We begin with a 69-residue minibinder, built from strands and a helix, and its target, the HTH-type transcriptional activator RhaS. How the starting design sits on the target is uncertain, since it has no reliable predicted placement.

Here is the target: MAKIPKLTTTLAYDRYMAGQKLVSSVDRPWRHLVLRSYLEPDEQELLEAPGLQDVTLMTLGSGAEHLERNLDGRWESADLRMGDVWFVPPVPISWRWRSISDEPLSTVHLHLERSLIDSVADQMELGGSRELSLGDAMQFHDPLIAEMLGALHRAAGDPADSRLYVDALTHALAAHLLQHYSRGRHAKAGLPPHPERLVPRRIRRVTDYIRDNLAADLAISELAAQAGLSSFHFARVFRRETGETPHQFVTRLRLEEAAKLLRATDQPVLQIALAVGFENASHFSVQFKRGYGVTPLAYRLRG

And here is the starting binder: MKEVEVEIERLEEDGGTDYYAKISIYEVDPDDPEGERKFVKGSIFRIGNNDSLEEALEKARKRVERLLR

Predicted structure:
Amino acid sequence: MAKIPKLTTTLAYDRYMAGQKLVSSVDRPWRHLVLRSYLEPDEQELLEAPGLQDVTLMTLGSGAEHLERNLDGRWESADLRMGDVWFVPPVPISWRWRSISDEPLSTVHLHLERSLIDSVADQMELGGSRELSLGDAMQFHDPLIAEMLGALHRAAGDPADSRLYVDALTHALAAHLLQHYSRGRHAKAGLPPHPERLVPRRIRRVTDYIRDNLAADLAISELAAQAGLSSFHFARVFRRETGETPHQFVTRLRLEEAAKLLRATDQPVLQIALAVGFENASHFSVQFKRGYGVTPLAYRLRG
Amino acid sequence: MKEVEVEIERLEEDGGTDYYAKISIYEVDPDDPEGERKFVKGSIFRIGNNDSLEEALEKARKRVERLLR
């Protein structure tokens, strides 16, 4: 199951793509997104790709296709036509497809920087939860997203300076995604109860419990029991719903709370590490530097 | 007429070395050799775990033969 890299960067992701690159924004002075388009083969027998942390949306540039993906050991499919959009969850996925039209098959890939999503969430005052999830849908209809992807695609292919236009569209897209597709404290209200729909609610209860009990011993077996799942099924479902393993999620939240304490108090680094649930300062310092790029002391002194 | 491109990339990972194969099959119009070739079929996959380069190349060759049928 974990035989390909679990995660890669947006810049490196191109190495796993099948098609001939048509347009790329990588060399443009665009700060918050990477857009690429590809002329695809009429048939892709298999494409194995790692996950991305950046929010990834895809649409067709031309043609139509029968698209299949393997997510968590299950194949699912959709027939995609111009105007359709699909989300790529931040996990390894196997893809396969075939063209179902006589038009050349091309795709447009958009990757939004995680830092942009976080910044817009702060500006929208979305509280302590800044997580974005587009769910598991392989296909959805959102005319605004479709038009914004098309506009960004055209701008990427136009040599004229488009920085202000692209920045405006990118922020609008991020705000739209957060308002309509964010998770955590933004419940998917209005949907009738369904066994499959109850799993996201159960995972949200677990993430809320983690946030309220960061300093506690957060054993995987206990978290799984709260979700009504076995330990190994829990880990898989948790990653699908949140984009991270339970361990990664807990560590990230502890570091976020530690970062707040580092700037808001004069508490010794050891006391902060213990207060947020780390067992020792050296492990805390390693994890903090991995997540924030600097040591806890350096982080405090820059604020 | 068909043209086949095979790219094999070596990946270093925890626990050893793997290879990534990218196979691309194009149709070329023999009456228009300067024309655009059509990308008709592909496959991108990991070639086993800890295979030698020779083993990776043989697996890629067999996959190409299957795709051309």
């Amino acid at each position: 199951m974990a035989k390909i890299p679990k995660l890669t960067t947006t810049l490196a992701y191109d190495r796993y793509m099948a098609g001939q690159k048509l347009v790329s924004s990588v060399d443009r002075p665009w700060r918050h997104l990477v857009l690429r388009s590809y002329l695809e083969p009429d048939e892709q027998e298999l494409l194995e790709a790692p996950g991305l942390q950046d929010v990834t949306l895809m649409t067709l540039g031309s043609g139509a296709e029968h698209l299949e993906r393997n997510l968590d050991g299950r194949w699912e499919s959709a027939d995609l036509r111009m105007g359709d959009v699909w989300f790529v969850p931040p996990v390894p996925i196997s893809w396969r497809w075939r063209s179902i039209s006589d038009e050349p098959l091309s795709t447009v890939h958009l990757h939004l920087e995680r830092s942009l999503i976080d910044s817009v969430a702060d500006q929208m005052e979305l509280g302590g939860s800044r997580e974005l999830s587009l769910g598991d849908a392989m296909q959805f209809h959102d005319p605004l997203i479709a038009e914004m992807l098309g506009a960004l695609h055209r701008a990427a292919g136009d040599p004229a300076d488009s920085r202000l236009y692209v920045d405006a569209l990118t922020h609008a897209l991020a705000a739209h995604l957060l308002q309509h597709y964010s998770r955590g404290r933004h419940a998917k209200a209005g949907l009738p109860p369904h066994p499959e729909r109850l799993v996201p609610r159960r995972i949200r209860r677990v993430t809320d419990y983690i946030r309220d009990n960061l300093a506690a011993d957060l054993a995987i077996s206990e978290l799984a029991a709260q979700a009504g799942l076995s330990s190994f099924h829990f880990a898989r479902v948790f990653r699908r719903e949140t984009g991270e393993t339970p361990h990664q999620f807990v560590t990230r939240l502890r570091l976020e709370e530690a970062a707040k304490l580092l700037r808001a108090t004069d508490q010794p680094v050891l006391q902060i590490a213990l207060a947020v649930g780390f067992e020792n300062a050296s492990h805390f310092s390693v994890q903090f530097k991995r997540g924030y790029g600097v040591t806890p002391l350096a982080y405090r002194l820059r604020g | 007429m068909k043209e086949v491109e095979v790219e094999i990339e070596r990946l270093e990972e925890d626990g050893g070395t793997d290879y990534y194969a990218k196979i691309s099959i194009y149709e070329v119009d023999p009456d228009d050799p300067e024309g655009e070739r059509k990308f008709v079929k592909g496959s991108i996959f990991r070639i086993g775990n800890n295979d030698s380069l020779e083993e990776a190349l043989e697996k890629a060759r067999k996959r190409v033969e299957r795709l051309l049928r």

Every structure and effect we discuss comes from comparing computed predictions, and none is measured. Each variant is judged against the template, the best design up to that point.

## Variant 1: K41S+G42N+R63Y

First comes K41S+G42N+R63Y, which ranks worse than the start. It removes positive charges from the binder's third strand and helix, and gives a glycine position a side chain. Neither design is placed reliably, so contacts cannot tell us why.

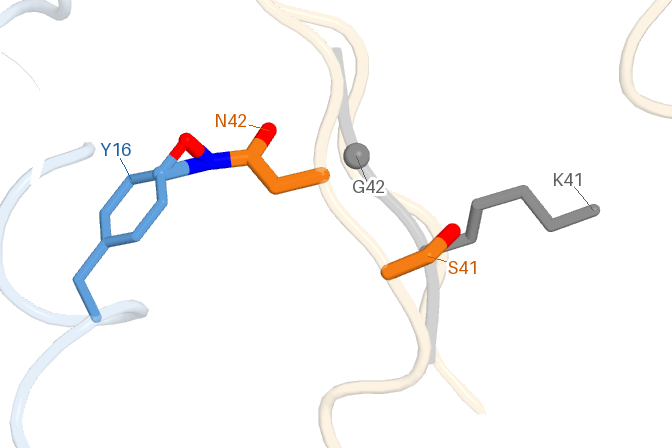
G42N and K41S near target Y16, with the old binder laid onto the new pose, old side chains in gray, new ones in orange and target residues in blue. The close-ups each come from a single predicted structure, whose polar contacts are dashed; the text follows the consensus of the predictions, so the two can differ.

## Variant 2: Y20L+I44N

With Y20L+I44N, the modelled interface improves greatly, and this becomes our template. We now have a defined pose. L20, on the second strand, rests against target Y16. N44, on the third, pairs its backbone with target L46 and E48, lies against target A18 and L47, and hydrogen-bonds to target Q44 and the Y16 backbone. Less bulk at 20 or at 44 may let the binder settle, but we cannot separate the two replacements.

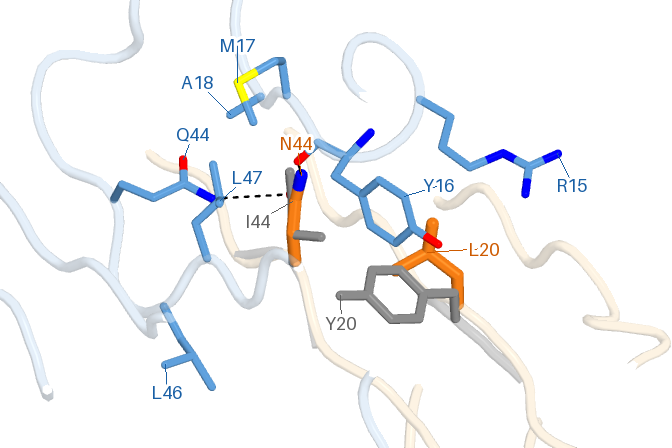
I44N and Y20L with target Y16, A18, Q44, L46 and L47.

## Variant 3: G42H

G42H lowers predicted affinity. Histidine keeps the glycine's backbone pairing with target E43 and E45 and adds contacts with target A18, P41 and Q44. Meanwhile, binder N44 loses its hold on A18 and Q44, so the ring seems to compete with its neighbour for space.

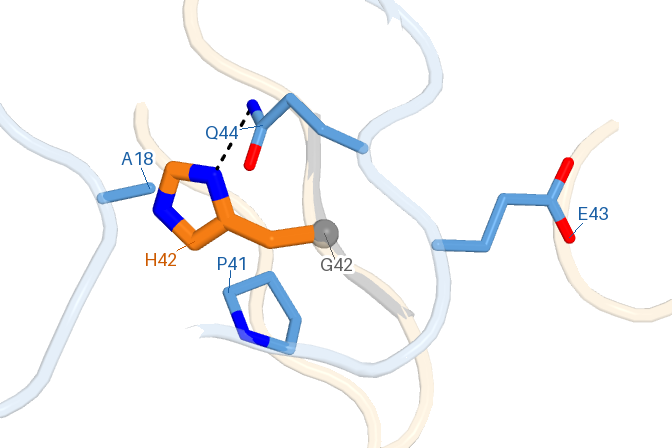
G42H among target A18, P41, E43 and Q44.

## Variant 4: G15W+K22E+L67R

Next, G15W+K22E+L67R ranks far worse, and the pose becomes uncertain. In the template, loop residue G15 has no lasting contact, helix residue L67 leans on target E45, and second-strand K22 lies against target Y16 while hydrogen-bonding to the backbone of target R15 and M17. Glutamate cannot donate those bonds, a plausible cause, though the other replacements may contribute.

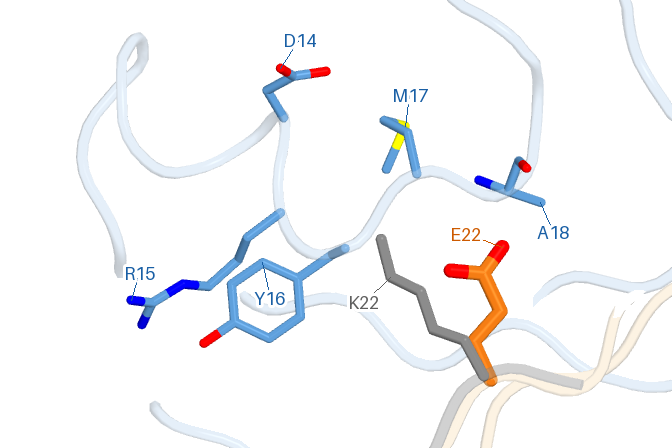
K22E beside target R15, Y16 and M17, with the variant laid onto the template's pose.

## Variant 5: K22Q+N44I+I47L

K22Q+N44I+I47L underperforms badly in silico, leaving no dependable placement. It removes the lysine that bonds to the target backbone, returns position 44 to isoleucine, and alters I47, which only grazes target A2. The first two look the likelier causes, since they had more to lose.

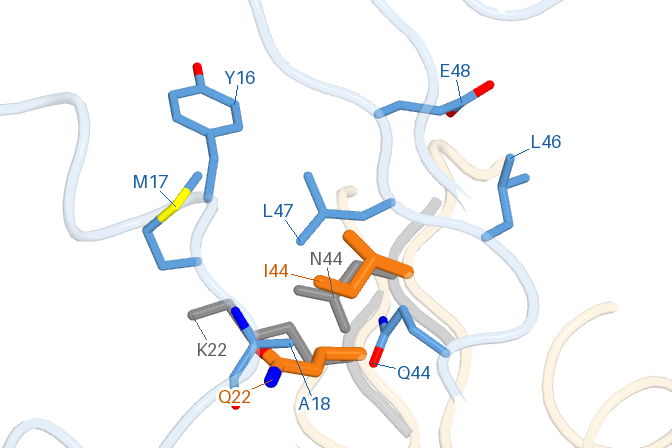
N44I and K22Q, overlaid on the template's pose, near target Y16, M17, A18 and Q44.

## Variant 6: F39R+R66K

Predicted affinity is essentially unchanged by F39R+R66K. On the third strand, arginine trades the phenylalanine's packing against target A18 and G19 for a hydrogen bond to the A18 backbone, keeping contact with target P41 and D42. On the helix, K66 lacks the salt bridge R66 makes to target E45. These changes may offset each other, or each may matter little.

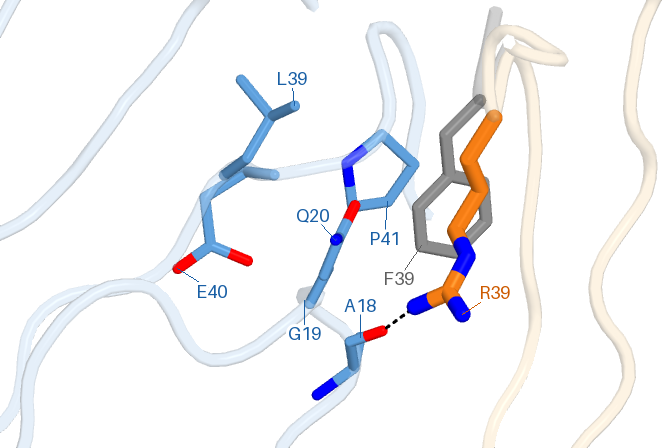
F39R beside target A18, G19 and P41.

## Variant 7: L20I+K22D+R46L

The modelled interface deteriorates sharply with L20I+K22D+R46L, and the binder's position is no longer clear. All three template residues touch the target: L20 at Y16, K22 at the R15 and M17 backbone, and third-strand R46 along K3, I4 and P5. Aspartate is short and negative, a poor partner for backbone carbonyls, but its effect is not isolated here.

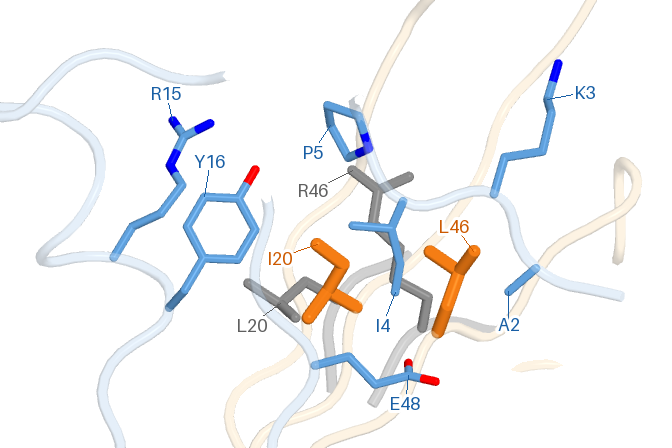
R46L and L20I, overlaid on the template's pose, with target K3, I4, P5 and Y16.

## Variant 8: F39M

F39M outperforms the template in silico, and we carry it forward. Methionine keeps the packing against target P41 and the backbone pairing with target D42, while giving up target A18 and G19. A flexible chain may fit here more comfortably than a rigid ring, although the contacts alone do not explain the gain.

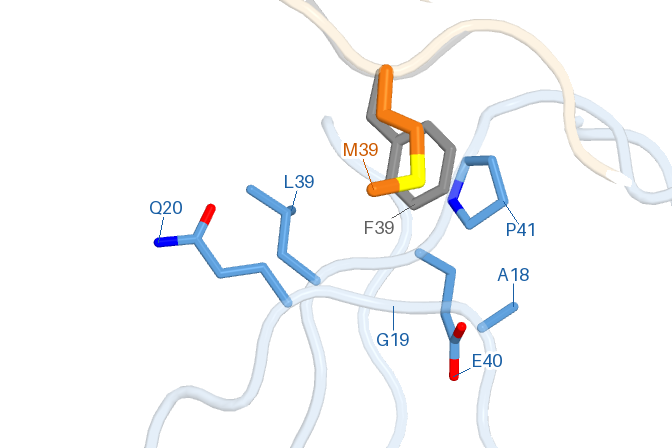
F39M with target A18, G19 and P41.

## Variant 9: K22W

For K22W, predicted affinity is much lower. Tryptophan still hydrogen-bonds to the backbone of target R15, but the bond to target M17 is gone. Here position 22 changes alone, which suggests that lysine's flexible reach and ammonium tip suit the job of bridging these carbonyls. That also fits the earlier variants carrying glutamate, glutamine or aspartate there.

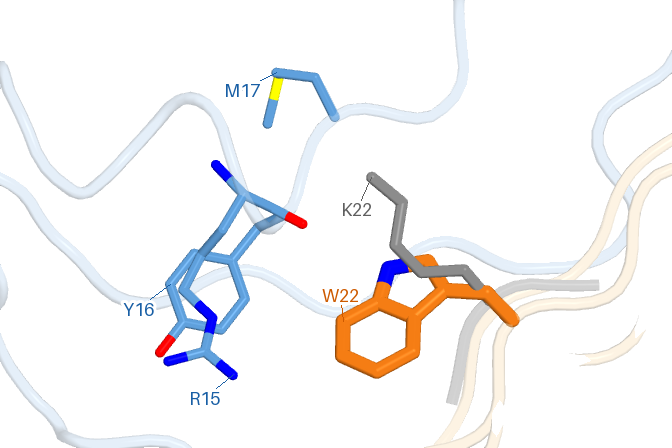
K22W facing target R15, Y16 and M17.

## Variant 10: R46N

R46N ranks about level with the template, which stays. Asparagine gives up the arginine's packing along target A2, K3 and I4, but preserves the hydrogen bonds to target K3 and E48. Apparently that packing adds little.

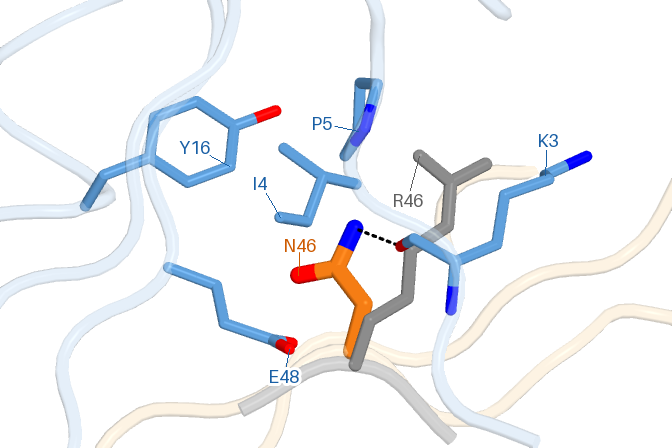
R46N near target K3, I4 and E48, with the old binder laid onto the new pose.

## Variant 11: F45L

With F45L, the modelled interface deteriorates. The third-strand phenylalanine only brushes target L46 and E48, and leucine makes no steady contact. Its neighbours suffer, however: binder K41 loses its salt bridge to target E43, and binder N44 and R46 lose their backbone bonds to target E48. A new bond from binder D18 to the target K3 backbone does not compensate. The ring may help hold the strand in position.

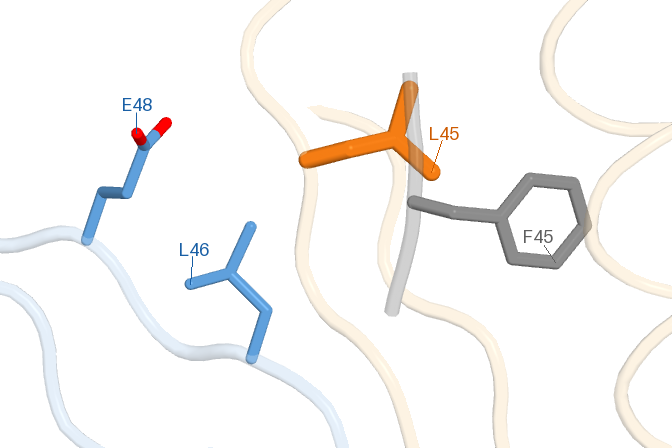
F45L next to target L46 and E48.

## Variant 12: E13I

E13I leaves predicted affinity about where it was. On the first strand, glutamate skims target P5 and Y16, whereas isoleucine settles against P5. This small nonpolar contact seems to count for little, and the template stands.

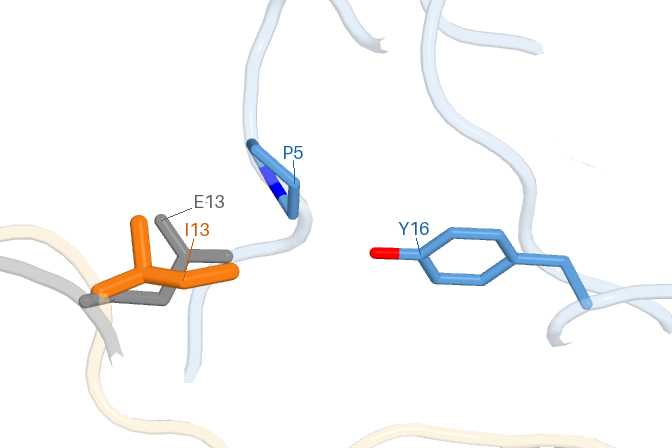
E13I near target P5 and Y16.

## Variant 13: F45W

F45W performs on a par with the template in silico and is not retained. The larger ring turns a glancing touch into packing against target E48. Set beside the leucine result, this suggests that an aromatic ring is useful here, while extra size is not.

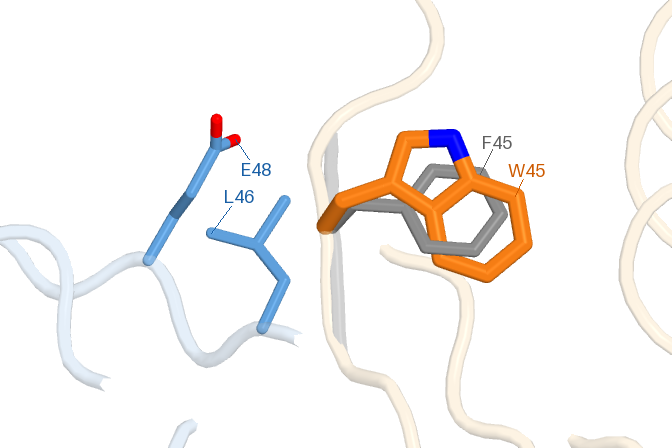
F45W alongside target L46 and E48.

## Variant 14: E13R+N44V+R46F

Predicted affinity is higher with E13R+N44V+R46F, which becomes the template. R13 makes no lasting contact. V44 gives up the asparagine's side-chain hydrogen bonds, keeps the backbone pairing, and nestles among target Y16, A18 and L47. F46 loses the arginine's bond to target K3 and covers target I4, P5, Y16 and E48. Nonpolar side chains plausibly suit this largely hydrophobic patch, though this variant alone cannot apportion credit.

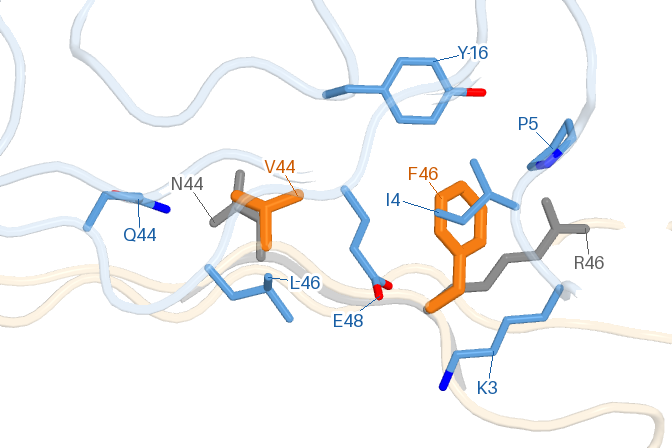
N44V and R46F with target I4, P5, Y16, L46 and E48.

## Variant 15: F46R

The reversal F46R ranks worse. Arginine keeps the backbone bond to target E48, but its packing shrinks to target I4 alone, and a new contact between binder M39 and target G19 does not make up for it. So phenylalanine contributes in its own right, probably by covering target P5 and Y16.

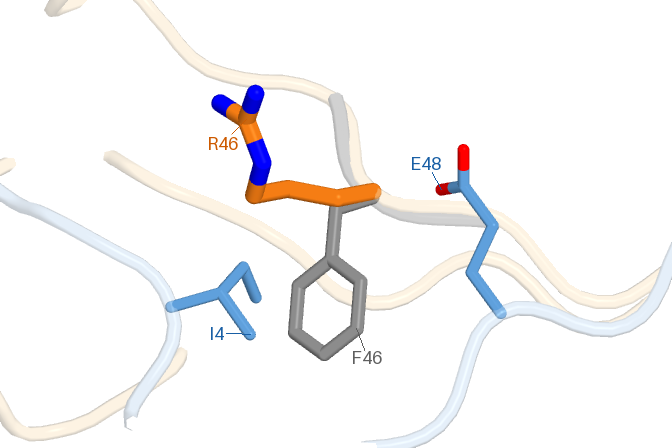
F46R beside target I4 and E48, with the old binder laid onto the new pose.

## Variant 16: D32N+M39W+V40I

D32N+M39W+V40I underperforms by a wide margin in silico. Loop position 32 has no steady target contact either way, and position 40 keeps its backbone bond to target E43. Tryptophan spreads beyond target P41 onto A18, G19, Q20 and E40. The contacts offer no clear explanation, though crowding is possible. Notice that touching more of the target does not guarantee a better prediction.

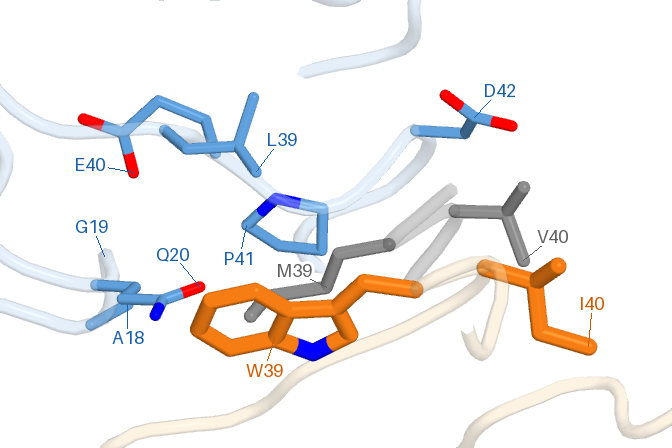
M39W and V40I near target A18, G19, Q20, E40, P41 and D42.

## Variant 17: E9L+K22E

With E9L+K22E, predicted affinity is far lower, and the pose becomes unreliable. Leucine cannot form the salt bridge from first-strand E9 to target R15, and glutamate cannot replace the lysine's bonds to the target R15 and M17 backbone. The result fits the pattern at position 22, while the share of E9L is unknown.

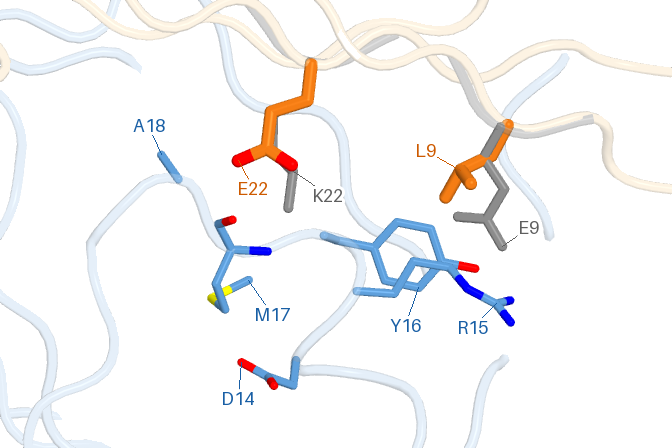
K22E and E9L, overlaid on the template's pose, near target R15, Y16 and M17.

## What this target wants

The best design is variant 14, which ranks far better than the start and has a confidently predicted interface. Relative to the start, it carries E13R+Y20L+F39M+I44V+R46F.

Its sequence is: MKEVEVEIERLERDGGTDYLAKISIYEVDPDDPEGERKMVKGSVFFIGNNDSLEEALEKARKRVERLLR

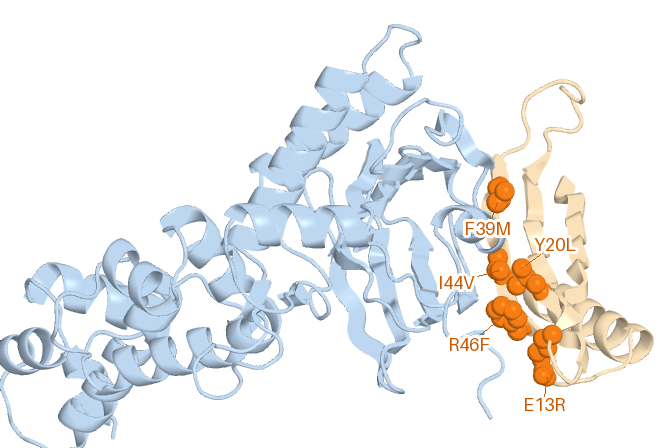
The final complex, with the target in pale blue, the binder in pale orange and side chains that differ from the start as orange spheres.

The predictions favor a binder strand, positions 39 to 46, whose backbone bonds along target D42 to E48. On it, they prefer flexible methionine at 39, glycine over histidine at 42, and an aromatic ring at 45. Compact V44 and aromatic F46 join L20 in covering the hydrophobic surface around target Y16.

They also favor lysine at 22, reaching the backbone of target R15 and M17: every variant that replaces it ranks far worse. Complementary charges surround this core, with binder E9 meeting target R15, and binder K38, K41, R63 and R66 meeting the target's acidic D42, E43 and E45, although none of these is tested alone.

On this computed evidence, avoid replacing K22, crowding position 42, or removing the rings at 45 and 46, and be cautious about extra bulk around 39 and 40.